A binder at this site has to cover exposed aromatic and aliphatic side chains while offering hydrogen bonds to the acidic and amide groups among them, which are costly to shield from water without a partner. The target is an HTH arsR-type domain-containing protein from the Terrabacteria group, and the binder is a nanobody of 119 residues. All structures and binding effects described here come from computation rather than measurement.

Target sequence: MTTAVELPLRERGVCCAPRLRLPAEKVDELSSVLKALADPTRLQMAVILRDAKEPVCICDLTGSFDLSQPTVSHHMAKLREAGLIESQKHGIWTLYSLRRDLSPATRRVLGALG

Starting nanobody: EVQLVESGGGLVQAGGSLRLFCAASGFTFKKAYMAWLRQAPGKRREWVALINMRNNTQYAKSVKDRFTISRDNAKNTVSLQMNSLKPEDTAIYFCAKITFLGGKMYESWGQGTQVTVSS

Numbering is sequential along each chain and follows no antibody scheme. Every substitution is in the binder, whose variable loops are CDR1, CDR2 and CDR3. Each trial is built on, and compared with, the best design so far. Initially this is the starting nanobody, which has no reliable placement on the target.

## Trial 1: Asn56 and Phe100

Asn56→Lys in CDR2 adds a positive charge, and Phe100→Tyr in CDR3 adds a hydroxyl. Neither original residue has assignable contacts. The predicted verdict on the pair is destabilizing for binding. The variant also lacks a dependable pose, so contacts cannot explain the decline.

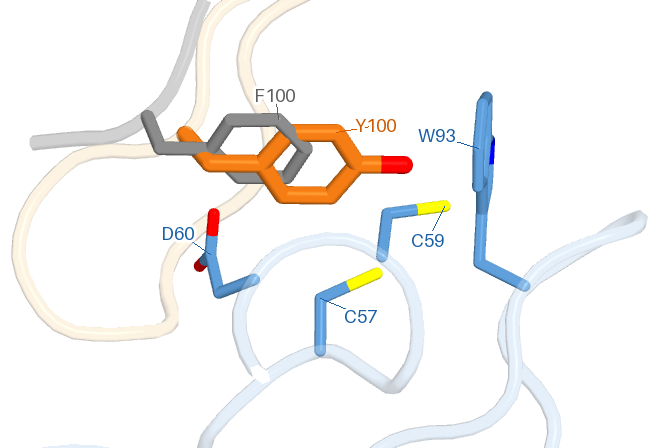
Phe100→Tyr near target Cys57, Cys59, Asp60 and Trp93, with the old binder laid onto the new pose, the old side chain gray, the new one orange and target residues blue. Here and below, any dashes link polar atoms that lie close in one sampled model; the text goes by what most predictions agree on, which may be fewer bonds.

## Trial 2: Gln58 and Ile98

Gln58→Asn in CDR2 and Ile98→Ala in CDR3 shorten side chains whose target partners are undefined. The change seems to hurt predicted binding. Placement remains uncertain, and the cost cannot be assigned to either substitution from this pair alone.

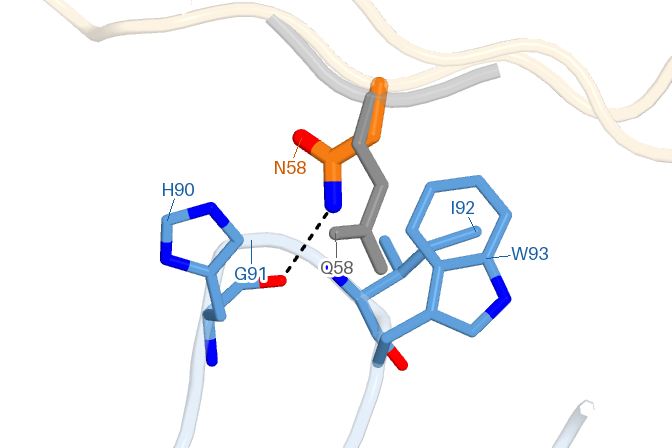
Gln58→Asn near target His90, Ile92 and Trp93, with the old binder laid onto the new pose.

## Trial 3: Tyr33 and Gly103

Tyr33→Ile in CDR1 and Gly103→Leu in CDR3 introduce aliphatic side chains at positions with no established contacts. The pair is flagged as possibly neutral for predicted affinity and is not retained. With neither design convincingly docked, this says little about what these positions tolerate in a formed interface.

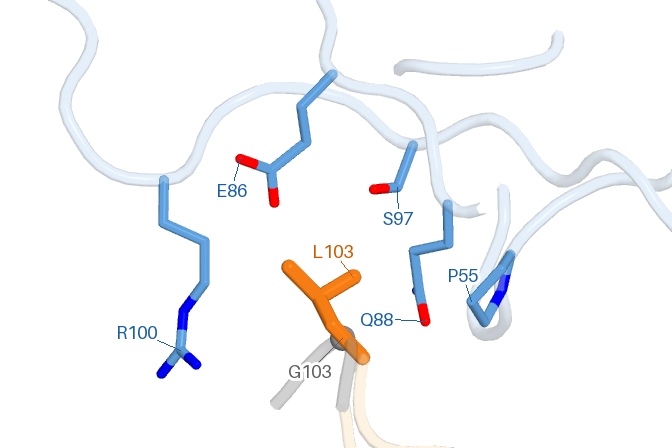
Gly103→Leu with target Pro55, Glu86, Gln88, Ser97 and Arg100.

## Trial 4: Gln58

Gln58→Asn now comes alone, shortening an amide side chain with no known partner. It probably makes no difference to predicted binding, and the starting nanobody remains the best design so far. The pose is still unresolved, but the comparison suggests that the loss in trial 2 involves Ile98→Ala.

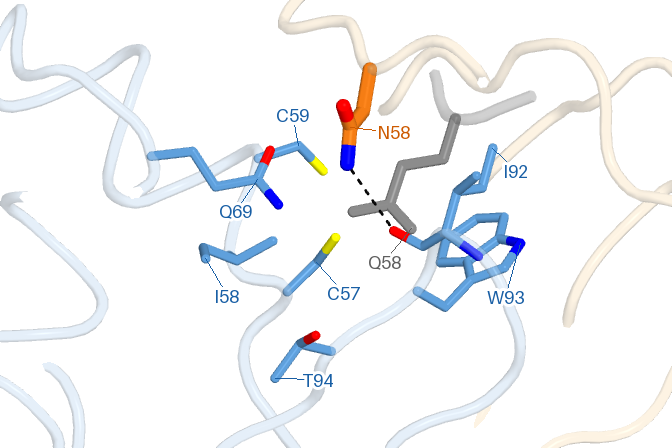
Gln58→Asn with target residues including Cys59, Gln69, Ile92 and Trp93.

## Trial 5: Phe100

Phe100→Ile replaces a flat aromatic ring, without defined contacts, by a smaller β-branched side chain. The computed verdict is strongly stabilizing for binding, and the variant becomes the best design so far. The nanobody now adopts a well-defined pose, with Ile100 against target Pro55 and Leu95. Isoleucine plausibly matches the shape of this nonpolar patch better than a ring does.

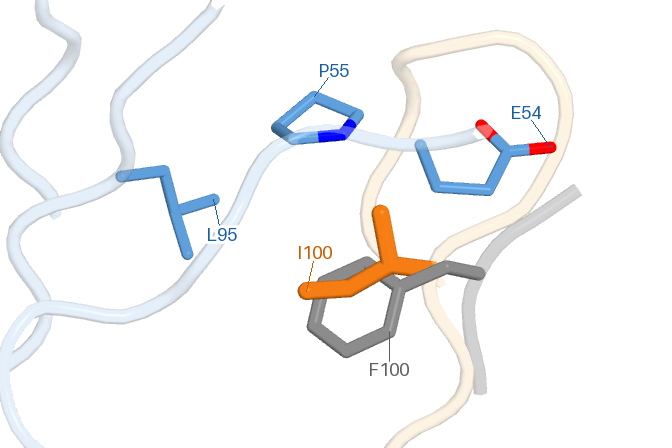
Phe100→Ile near target Glu54, Pro55 and Leu95, with the old binder laid onto the new pose.

## Trial 6: Tyr33 and Asn52

Tyr33→Leu is combined with Asn52→Gln in CDR2. In the best design so far, Tyr33 lies against target Cys57, Asp60 and Trp93, Asn52 touches target Cys59, and both hydrogen-bond to Asp60. The change seems to hurt predicted binding severely, and the defined pose disappears. Leucine has no hydroxyl for the carboxylate, and glutamine may carry its amide too far, although their effects cannot be separated.

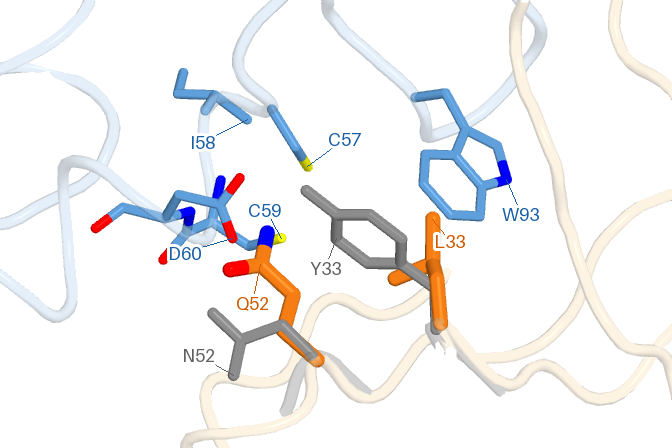
Tyr33→Leu and Asn52→Gln laid onto the earlier pose, near target Cys57, Cys59, Asp60 and Trp93.

## Trial 7: Tyr33 and Gly103

Tyr33→His changes the ring that meets target Cys57, Asp60 and Trp93, while Gly103→Glu replaces a residue whose backbone hydrogen-bonds to target Glu54. The pair is flagged for a possible large loss of predicted affinity. No reliable pose remains. Histidine may be too short to reach Asp60, or the new carboxylate may repel Glu54, and both could contribute.

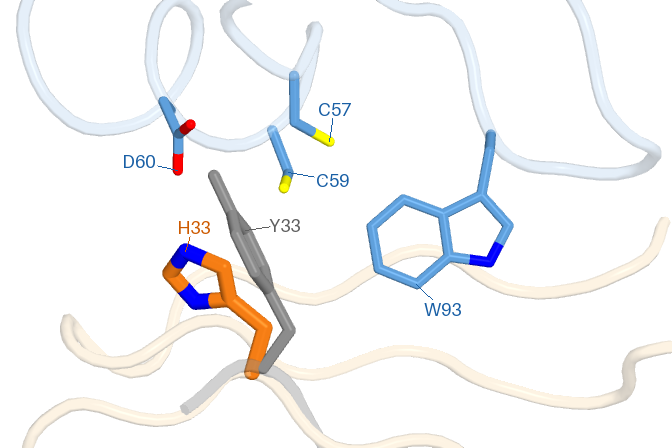
Tyr33→His laid onto the earlier pose, near target Cys57, Cys59, Asp60 and Trp93.

## Trial 8: Gln58 and Ile98

Gln58→Asn and Ile98→Val each remove one carbon, from residues that touch target Cys59 and Trp93 respectively. Together they probably improve predicted binding, and both are carried forward.

Asn58 hydrogen-bonds to target Gln69 and the backbone of target Ile92, while Val98 stays against Trp93. Elsewhere, binder Tyr33 gains contact with Cys59, and the backbone of binder Gly103 gains a hydrogen bond to target Gln88. The shorter amide may become useful only once the binder is seated, which would fit its lack of effect in trial 4, but Val98 could also account for the gain.

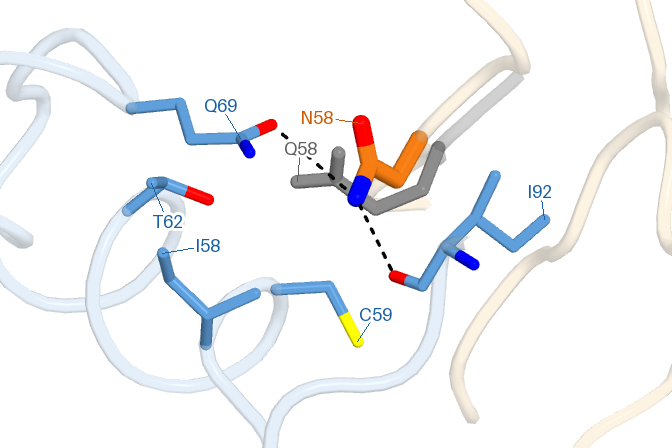
Gln58→Asn with target Ile58, Cys59, Thr62, Gln69 and Ile92.

## Trial 9: Ile100

Ile100→Leu moves the branch point of the side chain resting on target Pro55 and Leu95. The predicted verdict is strongly destabilizing for binding. The variant can no longer be placed with confidence. Since these isomers are alike in size and hydrophobicity, the patch appears to select for shape, preferring β-branched isoleucine to both leucine and the original phenylalanine.

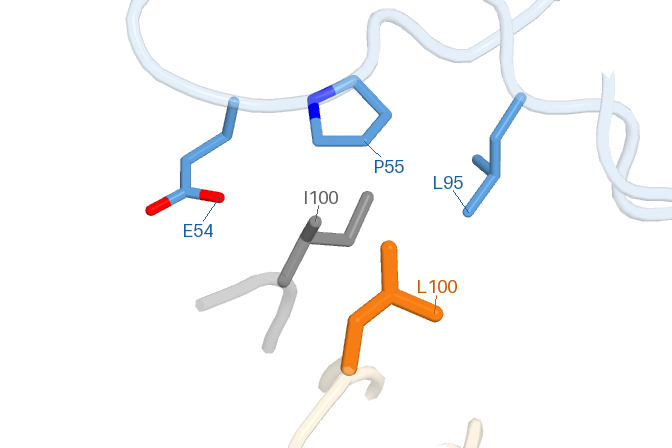
Ile100→Leu laid onto the earlier pose, near target Glu54, Pro55 and Leu95.

## Trial 10: Val98

Val98→Thr exchanges a methyl for a hydroxyl in a side chain that contacts target Trp93. The change seems to hurt predicted binding greatly, leaving no dependable pose. Threonine has nearly the shape of valine, so the likely cost is burying a polar group beside the indole ring without a hydrogen-bond partner.

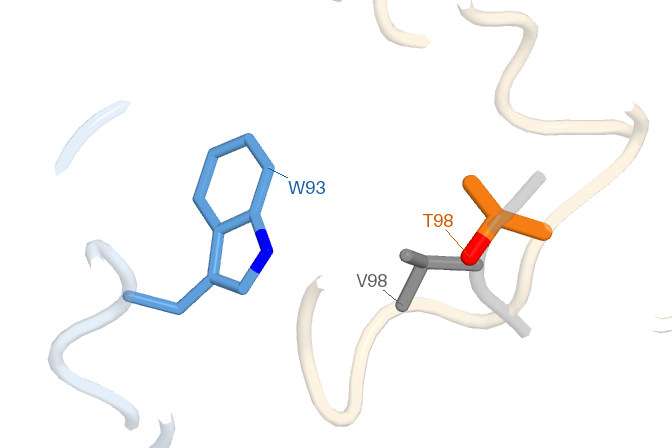
Val98→Thr with target Trp93.

## Trial 11: Leu101

Leu101→Gly removes a CDR3 side chain that only grazes target Glu54. It is flagged for a possible steep fall in predicted affinity. The binder loses its defined placement, which so marginal a contact does not explain. Glycine may loosen the loop that presents the neighbouring Ile100 to the target.

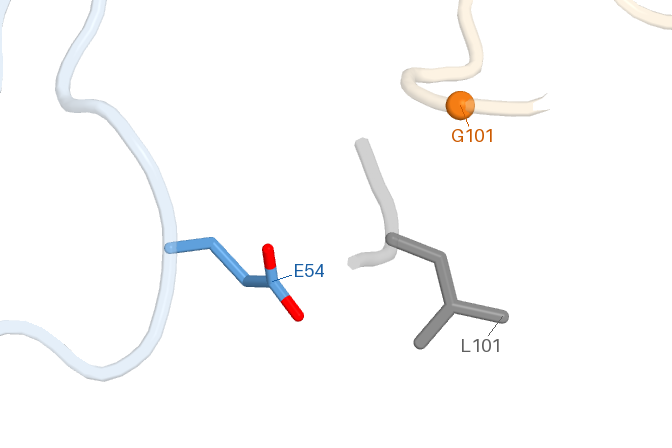
Leu101→Gly laid onto the earlier pose, near target Glu54.

## Trial 12: Leu50 and Met105

Leu50→Ile in CDR2 accompanies Met105→Lys in CDR3. Leu50 contacts target Cys59, Ile92 and Trp93, and Met105 lies along target His90, Trp93 and Leu95. The pair probably impairs predicted binding by a wide margin. Ile50 loses Cys59 and Lys105 loses Leu95, while their other contacts persist. Reduced nonpolar coverage and a charge near hydrophobic surface are plausible causes, but neither substitution is tested alone.

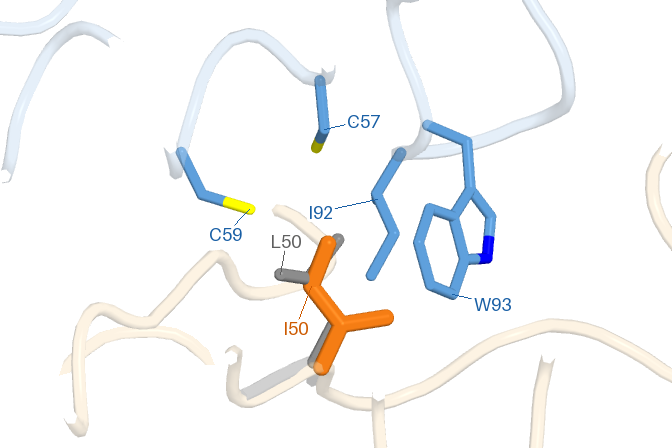
Leu50→Ile with target Cys57, Cys59, Ile92 and Trp93.

## Trial 13: Gly103

Gly103→Met adds a long side chain where the binder backbone hydrogen-bonds to target Glu54 and Gln88. The computed verdict is heavily destabilizing for binding, and the pose becomes uncertain. The loop may need glycine's small size or conformational freedom to make those bonds. This fits trial 7, and the neutral result with leucine in trial 3 comes from a design with no settled interface to lose.

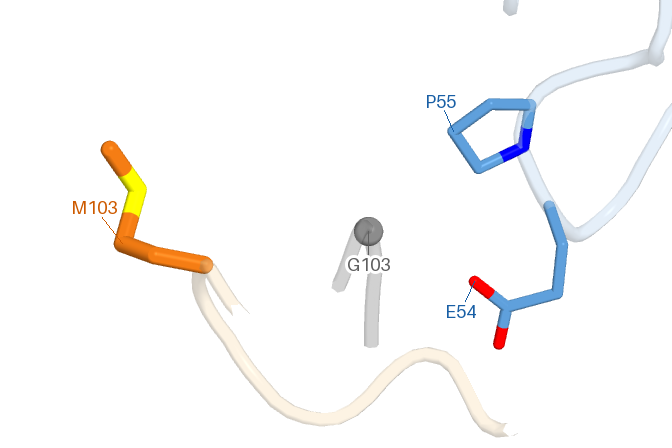
Gly103→Met laid onto the earlier pose, near target Glu54 and Pro55.

## Trial 14: Asn55

Asn55→Gly removes a CDR2 side chain with no persistent target contact. The change seems to do nothing to predicted binding and is not kept. Gly55 likewise finds no regular partner. Binder Tyr33 loses its contact with target Cys59, which suggests that this particular contact contributes little.

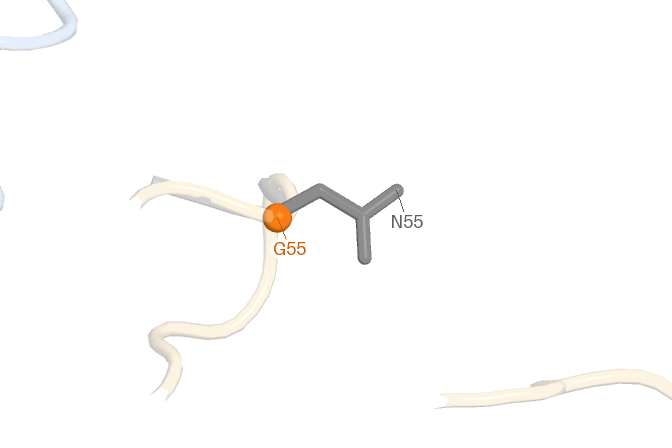
Asn55→Gly, with no target residue close enough to be drawn.

## Trial 15: Asn52

Asn52→Arg puts a long, positive side chain in place of the amide that touches target Cys59 and hydrogen-bonds to target Asp60. It is flagged for a possible major loss of predicted affinity. Arg52 forms a salt bridge with Asp60, and binder Asn56 gains a hydrogen bond to the same residue, but position 52 no longer touches Cys59. Charge pairing apparently fails to make up for the close fit of a short amide.

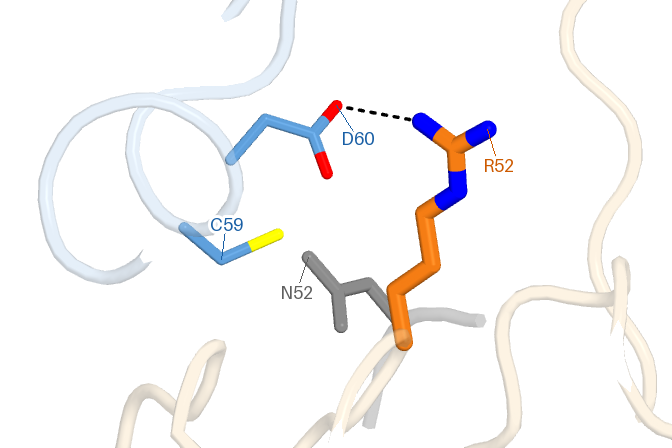
Asn52→Arg with target Cys59 and Asp60.

## Trial 16: Val98

Val98→Ala trims a side chain that meets target Trp93 down to a methyl group. It probably impairs predicted binding severely. No trustworthy pose emerges. Alanine is likely too small to fill the space beside the indole, in line with the decline in trial 2.

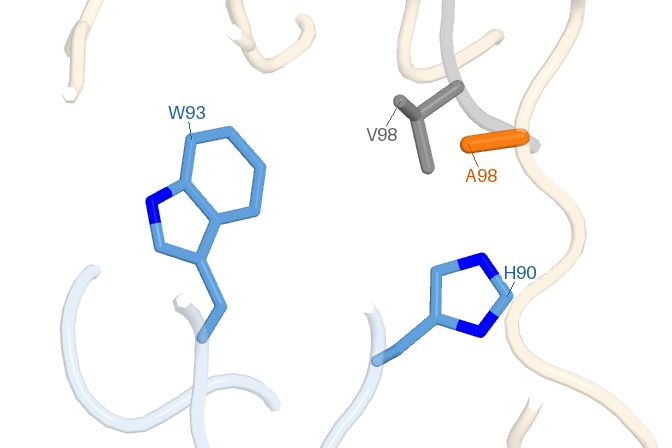
Val98→Ala with target His90 and Trp93.

## Trial 17: Tyr106

Tyr106→Lys replaces an aromatic CDR3 residue, which has no consistent target contact, with a flexible, positively charged one. The predicted verdict is stabilizing for binding, and the substitution is kept. Lys106 has no lasting contact either, although binder Ile100 now also reaches target Glu54. Direct contacts at position 106 therefore do not explain the gain, which may reflect a shift in the loop or longer-range attraction to the site's acidic residues.

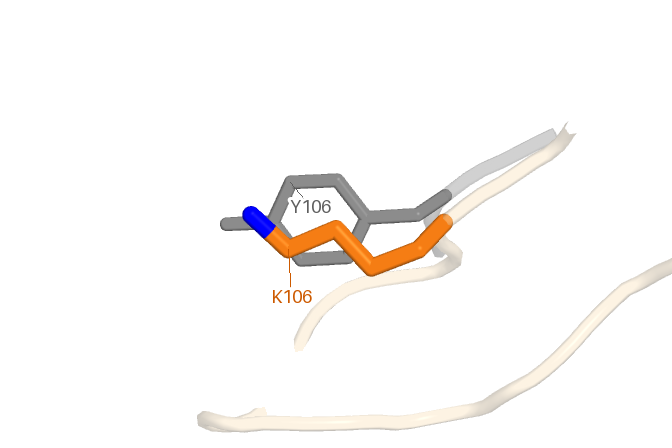
Tyr106→Lys, with no target residue close enough to be drawn.

## The resulting design

The best design overall carries Gln58→Asn, Ile98→Val, Phe100→Ile and Tyr106→Lys. It has a confidently modelled interface and is predicted to bind far better than the starting nanobody.

Final sequence: EVQLVESGGGLVQAGGSLRLFCAASGFTFKKAYMAWLRQAPGKRREWVALINMRNNTNYAKSVKDRFTISRDNAKNTVSLQMNSLKPEDTAIYFCAKVTILGGKMKESWGQGTQVTVSS

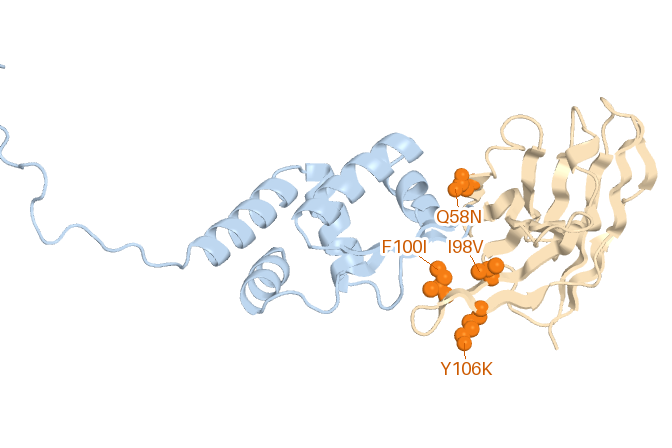
The whole final complex, with the target pale blue, the binder pale orange and the side chains that differ from the start as orange spheres.

## What the target wants from a binder

The predictions favor a closely fitted nonpolar surface around target Trp93, supplied by binder Tyr33, framework Trp47, Leu50, Val98 and Met105, and extending over target Ile92 and Leu95. Position 98 suits a β-branched hydrocarbon, either valine or isoleucine. Position 100, against target Pro55 and Leu95, does best with isoleucine among the residues tried.

For the target's polar groups, the predictions favor neutral hydrogen-bond partners of suitable reach. Binder Tyr33 and Asn52 serve target Asp60, and binder Asn58 serves target Gln69 and the Ile92 backbone. The backbones of binder Gly102 and Gly103 meet target Glu54, with Gly103 also reaching target Gln88. Away from direct contact, lysine is preferred to tyrosine at binder position 106.

The predictions disfavor a polar or undersized residue at binder position 98, leucine or an aromatic ring at 100, glycine at 101, a bulky side chain at 103 and arginine at 52, even with its salt bridge. Replacing Tyr33, Leu50 or Met105 also appears risky, although that evidence comes only from paired substitutions.